Designing a minibinder against restriction endonuclease subunit S

Our target is a bacterial restriction endonuclease subunit S, or possibly one domain of it. The site we are looking at combines helices, loops and strands into a largely hydrophobic surface with several charged residues.

Here is the target: MGGCTSHTLGVENWKPFRLNELFDIKYGINMELNSCVETDLDDPEGINFVARTESNNGISERVKKVEGKTPQPAGLITCAGGGSVLSTFLQEEPFYSGRDLYLLIPLQPMSKLAKLFCITVIKGNKYRYSYGRQANITLPYLELMLPATESGCPNFNFMEDYMKSLPYGDRIS

And here is the starting binder, 66 residues long: MSKKEEEFIEALLKAFMTLMQYIATLYELYKEGIISKEELKKLTSIAEKAFEKSNDYIIKEIEKDE

Here is the predicted structure of the unmutated complex.
């Protein structure tokens, strides 16, 4: 099934949705990297430390497990409220995280490809946060333009199908 | 997944993010009444076709280097 898409985005039929209509938004574990013991990228016991950066899927270091701190589970979306604001990534491994990092937990079932669609749309709004503007308080109310069903709900099935139709889309999921 | 496939997927997602950024801007112009719904449809369609063309070009470049 790959190849050039026969799906069009149909943006004229998209609707605005607030981020808090799509996700339960929780502040991350907020650890200090300086209090962690850094380890090698190849350490099988290492834990990703997610920060407010745009690079490397948000991962600033790998660290040794911290006693008494349970890593946040794989499958969560991280979104920066400060630093590189709206840097947003799907975390495919358990992780610790630092300050001004939020977890976006889908309110409805959302496939990996639908998550990546949403992540891309969130990142498309980064231009709004130039010159040190923060999103810590406003993040729940960020409006995303997304494909909608005829009943006016977010169309996660379309988002997934569109991502599948992109070149190598089947390799993403 | 090969390193070339990883590079393409990264480039594709960056291009898609750029497309989403442009669409967000066009939607603001529509909300402000600067462009019509029909103009929004036409401009996003043109941008979407450009995105599709860029994907084809990137694939050819990656495969040519193999």
């Amino acid at each position: 099934m790959g190849g050039c898409t026969s799906h069009t985005l149909g943006v004229e039929n998209w609707k605005p949705f607030r981020l808090n209509e799509l996700f339960d938004i929780k502040y991350g574990i907020n650890m200090e990297l300086n209090s962690c013991v850094e380890t090698d990228l190849d350490d099988p016991e290492g834990i990703n430390f997610v920060a407010r950066t745009e690079s490397n899927n948000g991962i600033s270091e790998r660290v040794k497990k911290v006693e008494g701190k349970t890593p946040q589970p794989a499958g969560l979306i991280t979104c920066a409220g400060g630093g590189s604001v709206l840097s947003t990534f799907l975390q495919e491994e358990p992780f610790y995280s630092g300050r001004d990092l939020y977890l976006l937990i889908p309110l409805q079932p959302m496939s990996k490809l639908a998550k990546l669609f949403c992540i891309t749309v969130i990142k498309g709004n980064k231009y709004r946060y130039s010159y040190g503007r923060q999103a810590n308080i406003t993040l729940p109310y960020l409006e995303l333009m997304l494909p909608a069903t005829e009943s006016g709900c977010p169309n996660f099935n379309f988002m997934e199908d569109y991502m599948k139709s992109l070149p190598y889309g089947d390799r993403i999921s | 997944m090969s390193k070339k496939e990883e590079e393409f997927i990264e480039a594709l997602l960056k291009a898609f993010m750029t497309l989403m950024q442009y669409i967000a801007t066009l939607y603001e112009l529509y909300k402000e009444g600067i462009i019509s719904k029909e103009e929004l449809k036409k401009l996003t369609s043109i941008a979407e076709k450009a995105f599709e063309k860029s994907n084809d070009y990137i694939i050819k470049e990656i495969e040519k280097d193999e």

The binder lays two helices against the site. Helix 1 supplies much of the hydrophobic contact and forms salt bridges to the target's R128, E143 and R171, while helix 2 reaches the target's T8 to E12 stretch and its L166 and P167. All structures and effects on binding here are computed, not measured. Each mutant is made from the best design so far, which we call the working design, and compared with it.

Mutant 1. With M1->A/E63->K applied, binding to the target is predicted to be maintained. The binder's M1, in a loop, only grazes the target's R171, and alanine makes no lasting contact. Position 63, on helix 2, engages the target with neither charge. The working design stays as it is.

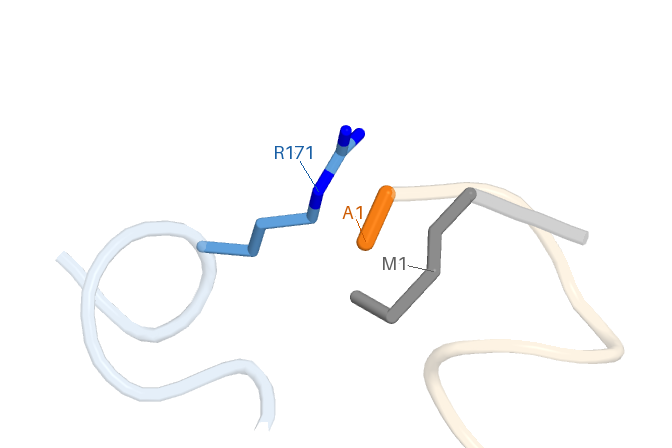
M1->A is shown near the target's R171, with the old side chain in gray, the new one in orange and the target in blue. In every panel, a dashed line is a polar contact in that particular model; the text goes by what most predictions agree on, which may be fewer bonds.

Mutant 2. I23->M renders the binder less potent in the prediction. Both side chains rest against the target's V11 from helix 1, but the binder's K37 loses touch with the target's E12. Perhaps compact, branched isoleucine seats the helix better than flexible methionine.

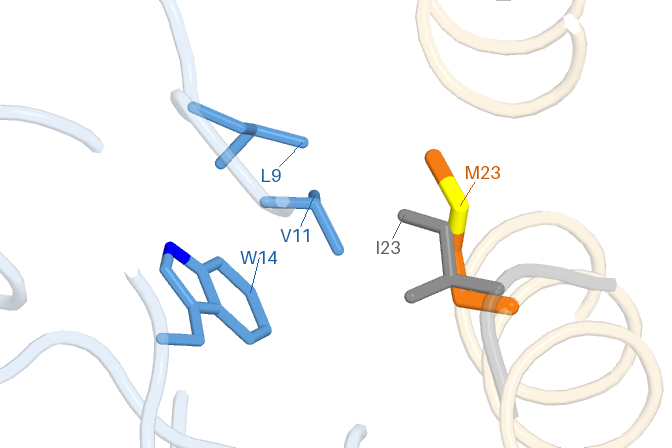
I23->M is shown with the target's L9, V11 and W14.

Mutant 3. Carrying F16->V/D56->N, the binder is expected to bind far worse than the working design. F16, on helix 1, nestles among the target's F117, T120, Y162 and M163, whereas D56, on helix 2, has no stable partner on the target. The mutant cannot be placed reliably, so we have no new contacts to read. Losing the large ring is the likelier cause, though the pairing leaves that unproven.

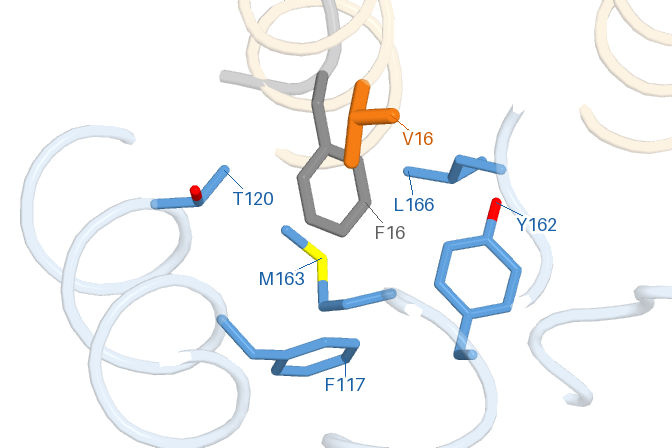
F16->V is shown with the target's F117, T120, Y162, M163 and L166.

Mutant 4. We make F16->L/L19->I, and the modelled binder now binds far less readily. Leucine 16 keeps the target's T120 and Y162 and reaches its L9, but lets go of M163 and F117, the latter now met by the binder's M20. One turn along helix 1, position 19 loses its faint contact with the target's L9. Hydrophobicity alone may not be enough at 16, although either replacement could contribute.

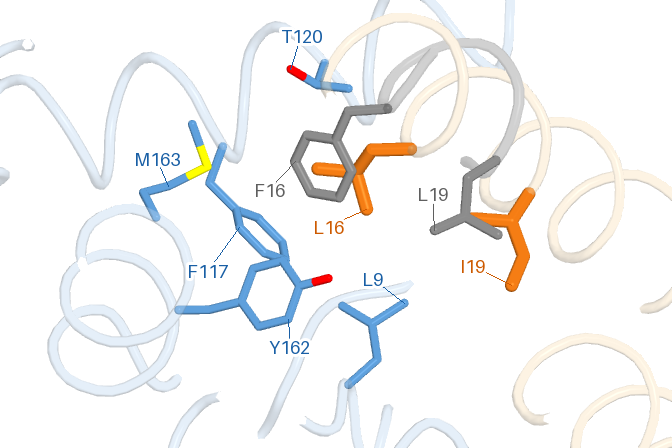
F16->L/L19->I is shown with the target's L9, F117, T120, Y162 and M163.

Mutant 5. With M17->A applied, predicted binding is enhanced, and this becomes the working design. Methionine, on helix 1, lies against the target's T120 and K123; alanine merely brushes those residues and G124. Meanwhile the binder's Q21 gains contact with the target's Y127. A small side chain may let the helix settle more comfortably, even as it makes less contact itself.

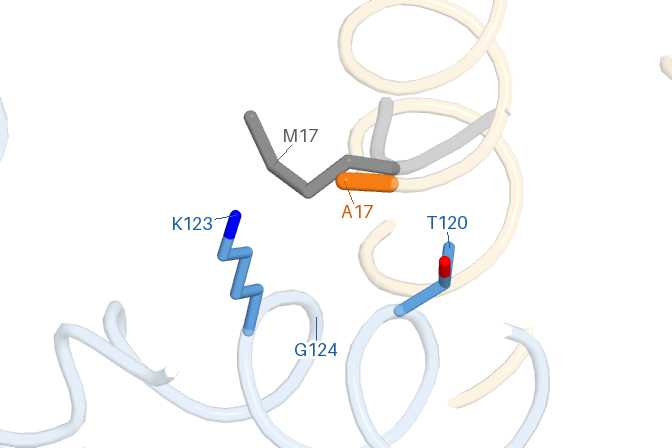
M17->A is shown with the target's T120, K123 and G124.

Mutant 6. T44->I is computed to make the binder less potent. Either residue meets the target's V11 from helix 2, but now the binder's I23 loses V11, and its K37 and K41 lose the target's E12. The bulkier isoleucine seems to hold its place at its neighbors' expense.

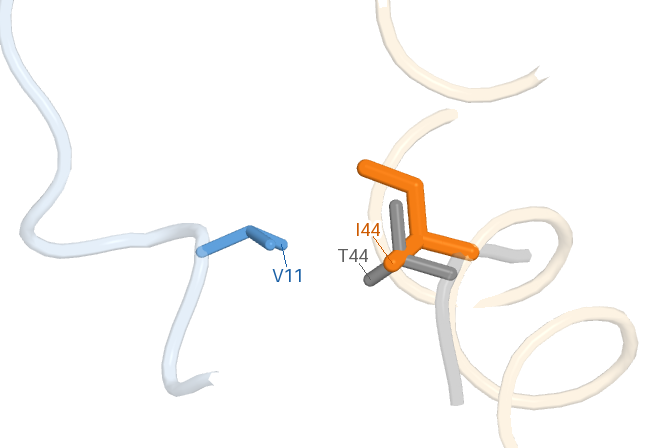
T44->I is shown beside the target's V11.

Mutant 7. Carrying A17->F, the binder is predicted to bind worse than the working design. The ring leans on the target's K123, which alanine only skims, but the contact between the binder's Q21 and the target's Y127 disappears. That contact is absent with both methionine and phenylalanine, which suggests that bulk at 17 holds this part of the helix away.

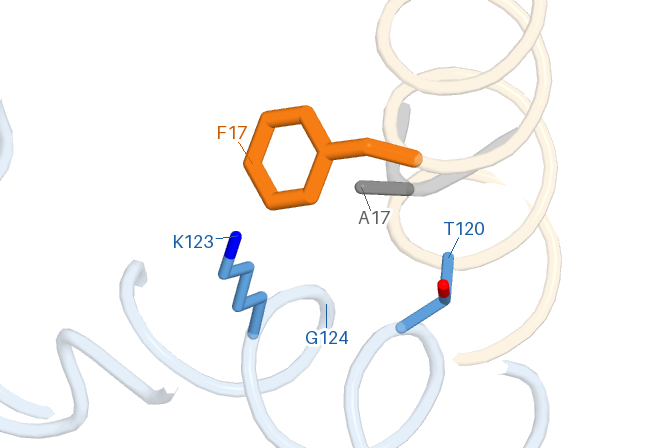
A17->F is shown with the target's T120, K123 and G124.

Mutant 8. Next comes F51->L, and the binder is now expected to bind far less readily. F51, on helix 2, presses against the target's L166, while leucine just reaches the target's Y162. The binder's F8, L12 and K37 also part from the target's P167, L166 and E12, respectively. The ring may therefore support packing beyond its own position.

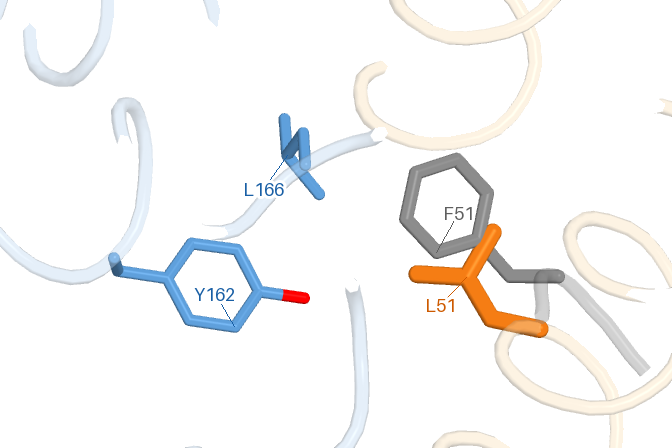
F51->L is shown with the target's Y162 and L166.

Mutant 9. With K31->R applied, computed binding is maintained. Lysine and arginine both offer a positive charge from helix 1, and both form a salt bridge with the target's E143. The working design keeps lysine.

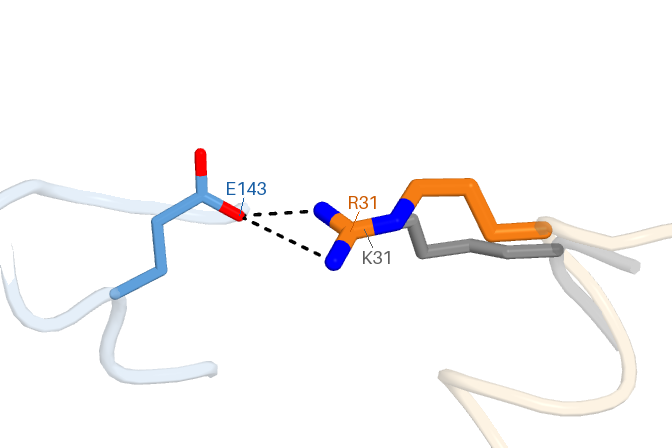
K31->R is shown beside the target's E143.

Mutant 10. F51->I renders the binder far less potent, by prediction. Isoleucine gives up the target's L166 and finds no lasting substitute. Leucine and isoleucine fare alike here, so the position probably needs the reach and flat face of an aromatic ring.

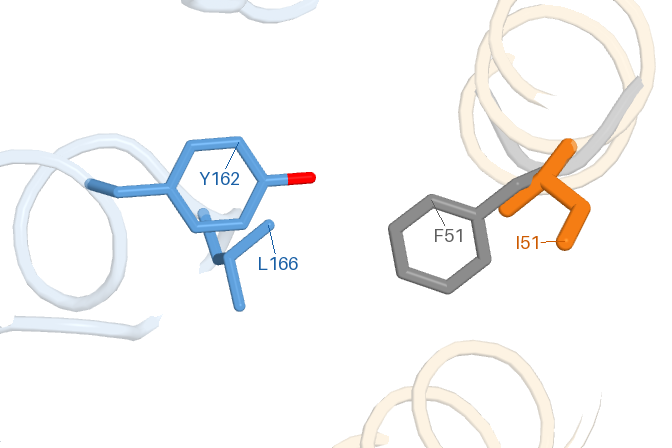
F51->I is shown with the target's Y162 and L166.

Mutant 11. Carrying Y27->I, the modelled binder binds much like the working design. Isoleucine, on helix 1, retains tyrosine's contact with the target's M145 and adds its V11, while the binder's E48 slips off the target's T8. This ring appears dispensable, but with no clear gain, tyrosine stays.

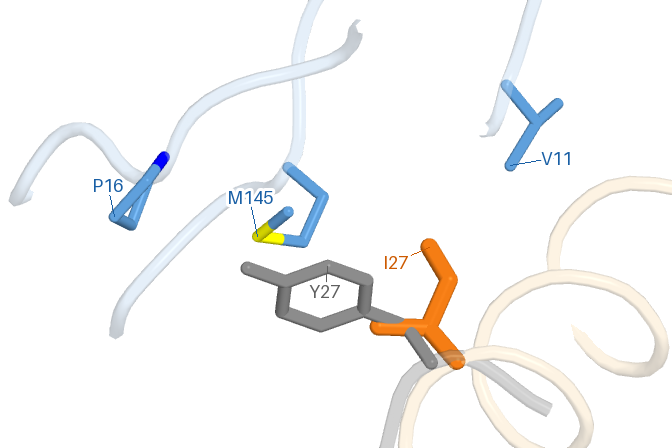
Y27->I is shown with the target's V11, P16 and M145.

Mutant 12. We make I9->L/E28->D, and the binder is now predicted to bind more readily, so both helix 1 replacements join the working design. Binder position 9 trades the target's Y168 for L166 and keeps I172. The shorter acid at 28 preserves the salt bridge to the target's R128 and adds a hydrogen bond to its Y127. Elsewhere, the binder's M1, L13 and F16 gain the target's Y168, M163 and L9, respectively, while its L12, F16 and M20 lose the target's L166, M163 and T120. The packing is redistributed, and we cannot credit either replacement alone.

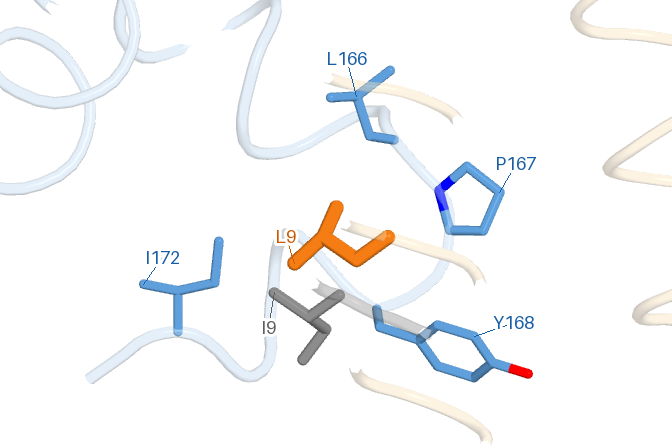
I9->L is shown with the target's L166, P167, Y168 and I172.

Mutant 13. With A24->N applied, binding is expected to hold steady. Asparagine, on helix 1, touches the target's Y127 as alanine does, and adds hydrogen bonds to the target's N125 and G124 backbone. However, the binder's I23 and Y27 lose the target's M145 and P16, respectively. Gains and losses may cancel, and alanine remains.

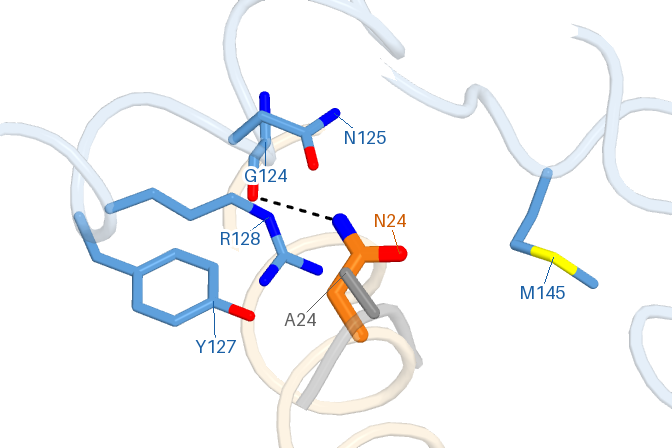
A24->N is shown with the target's G124, N125, Y127, R128 and M145.

Mutant 14. K41->A/F51->Y leaves predicted potency about the same. On helix 2, alanine 41 retains only a trace of lysine's contact with the target's E12. In the current working design F51 sits against the target's L9; tyrosine does too, adding a hydrogen bond to the target's Y162. The binder's own L9 loses the target's L166. The result fits an aromatic preference at 51, but neither replacement is carried forward.

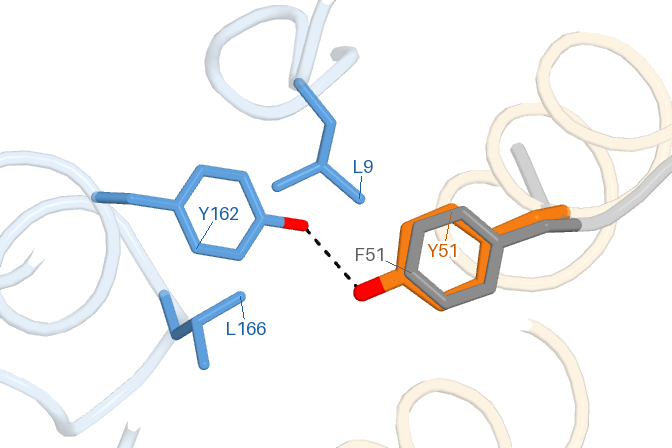
F51->Y is shown with the target's L9, Y162 and L166.

Mutant 15. Carrying D28->W/T44->E, the binder is computed to bind far worse than the working design. Tryptophan forfeits aspartate's links to the target's Y127 and R128. Where T44 now only grazes the target's V11 and E12, glutamate lies along the target's L9 and V11 and hydrogen-bonds to the backbone from L9 to V11, but brings its negative charge close to E12. The binder also shifts, rearranging contacts around the target's M163, L166 and Y168. The lost salt bridge, the charge repulsion or both could be responsible.

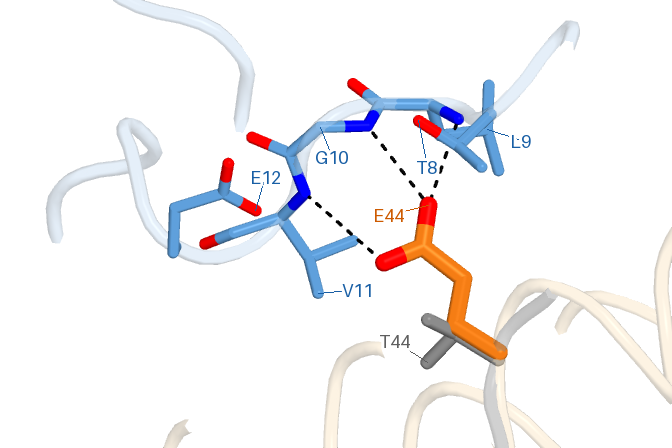
T44->E is shown with the target's T8 through E12, with the old binder laid onto the new pose.

Mutant 16. After F16->Y/K41->R, the modelled binder binds far less readily. Tyrosine meets the target's L9, F117, T120 and Y162, just as phenylalanine does, and arginine still meets its E12. The binder's L9 and L13 lose the target's L166 and M163, respectively, but the contacts hardly explain so large a drop. Burying a hydroxyl at 16 may be costly, though we cannot exclude the arginine.

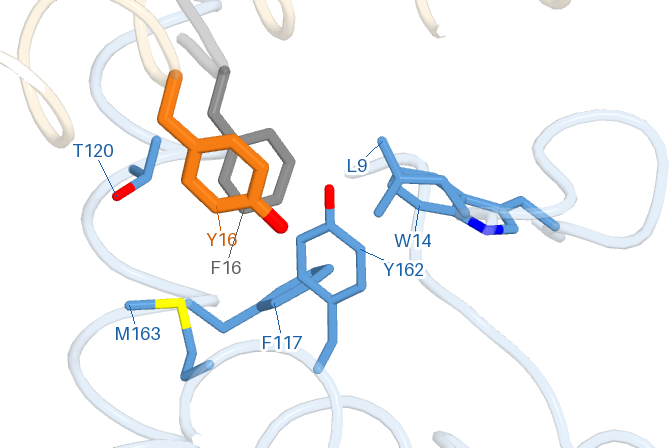
F16->Y is shown with the target's L9, W14, F117, T120, Y162 and M163.

Mutant 17. With F16->E/E66->A applied, predicted binding is greatly reduced. In the working design, F16 sits in its largely hydrophobic pocket, while E66, in the terminal loop, only brushes the target's Y168. No dependable binding arrangement emerges for the mutant. Putting a charge in place of the ring is the more plausible cause.

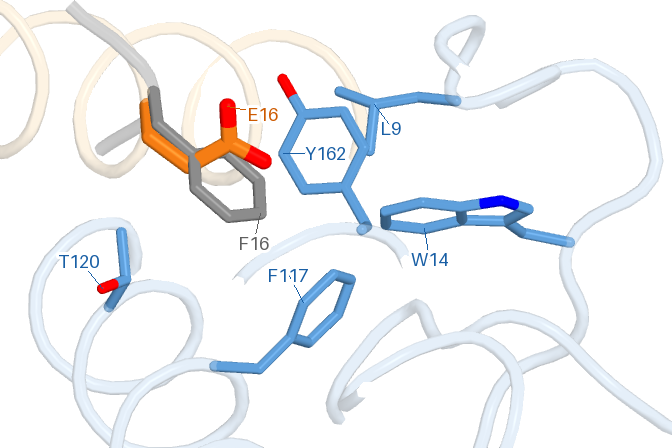
F16->E is shown with the target's L9, W14, F117, T120 and Y162, with the mutant laid onto the earlier design's pose.

The best design overall is therefore mutant 12, which carries I9->L/M17->A/E28->D. It is predicted to bind far better than the start, and its interface is modelled with confidence.

Here is its sequence: MSKKEEEFLEALLKAFATLMQYIATLYDLYKEGIISKEELKKLTSIAEKAFEKSNDYIIKEIEKDE

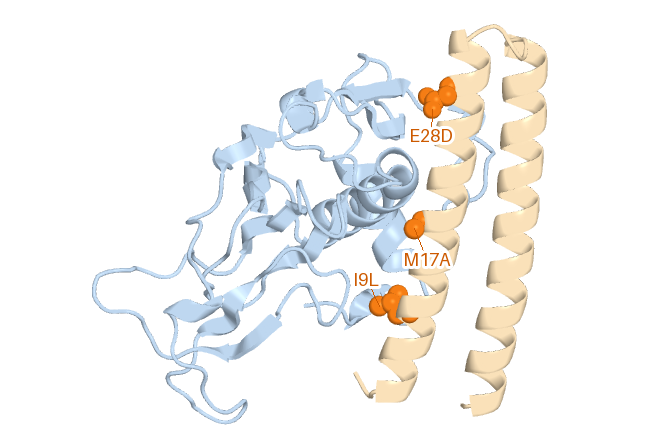
The whole final complex is shown with the target in pale blue, the binder in pale orange and the side chains that differ from the start as orange spheres.

So what does this target want from a binder? The predictions favor phenylalanine at binder position 16, facing the target's L9, F117, T120 and Y162. Every mutant that changes it fares far worse, although each carries a second replacement. They also favor an aromatic ring at 51, a small residue at 17, and isoleucine over methionine at 23. Leucine at 9 and aspartate at 28 are favored as a pair, the leucine against the target's L166 and I172, the aspartate engaging its Y127 and R128. Either lysine or arginine at 31 suits the target's E143, and the binder tolerates asparagine at 24 or isoleucine at 27.

The predictions argue against bulk at 17 and against leucine or isoleucine at 51. They also favor keeping threonine at 44: isoleucine fares worse, and glutamate, paired with loss of the acid at 28, fares far worse despite its new hydrogen bonds.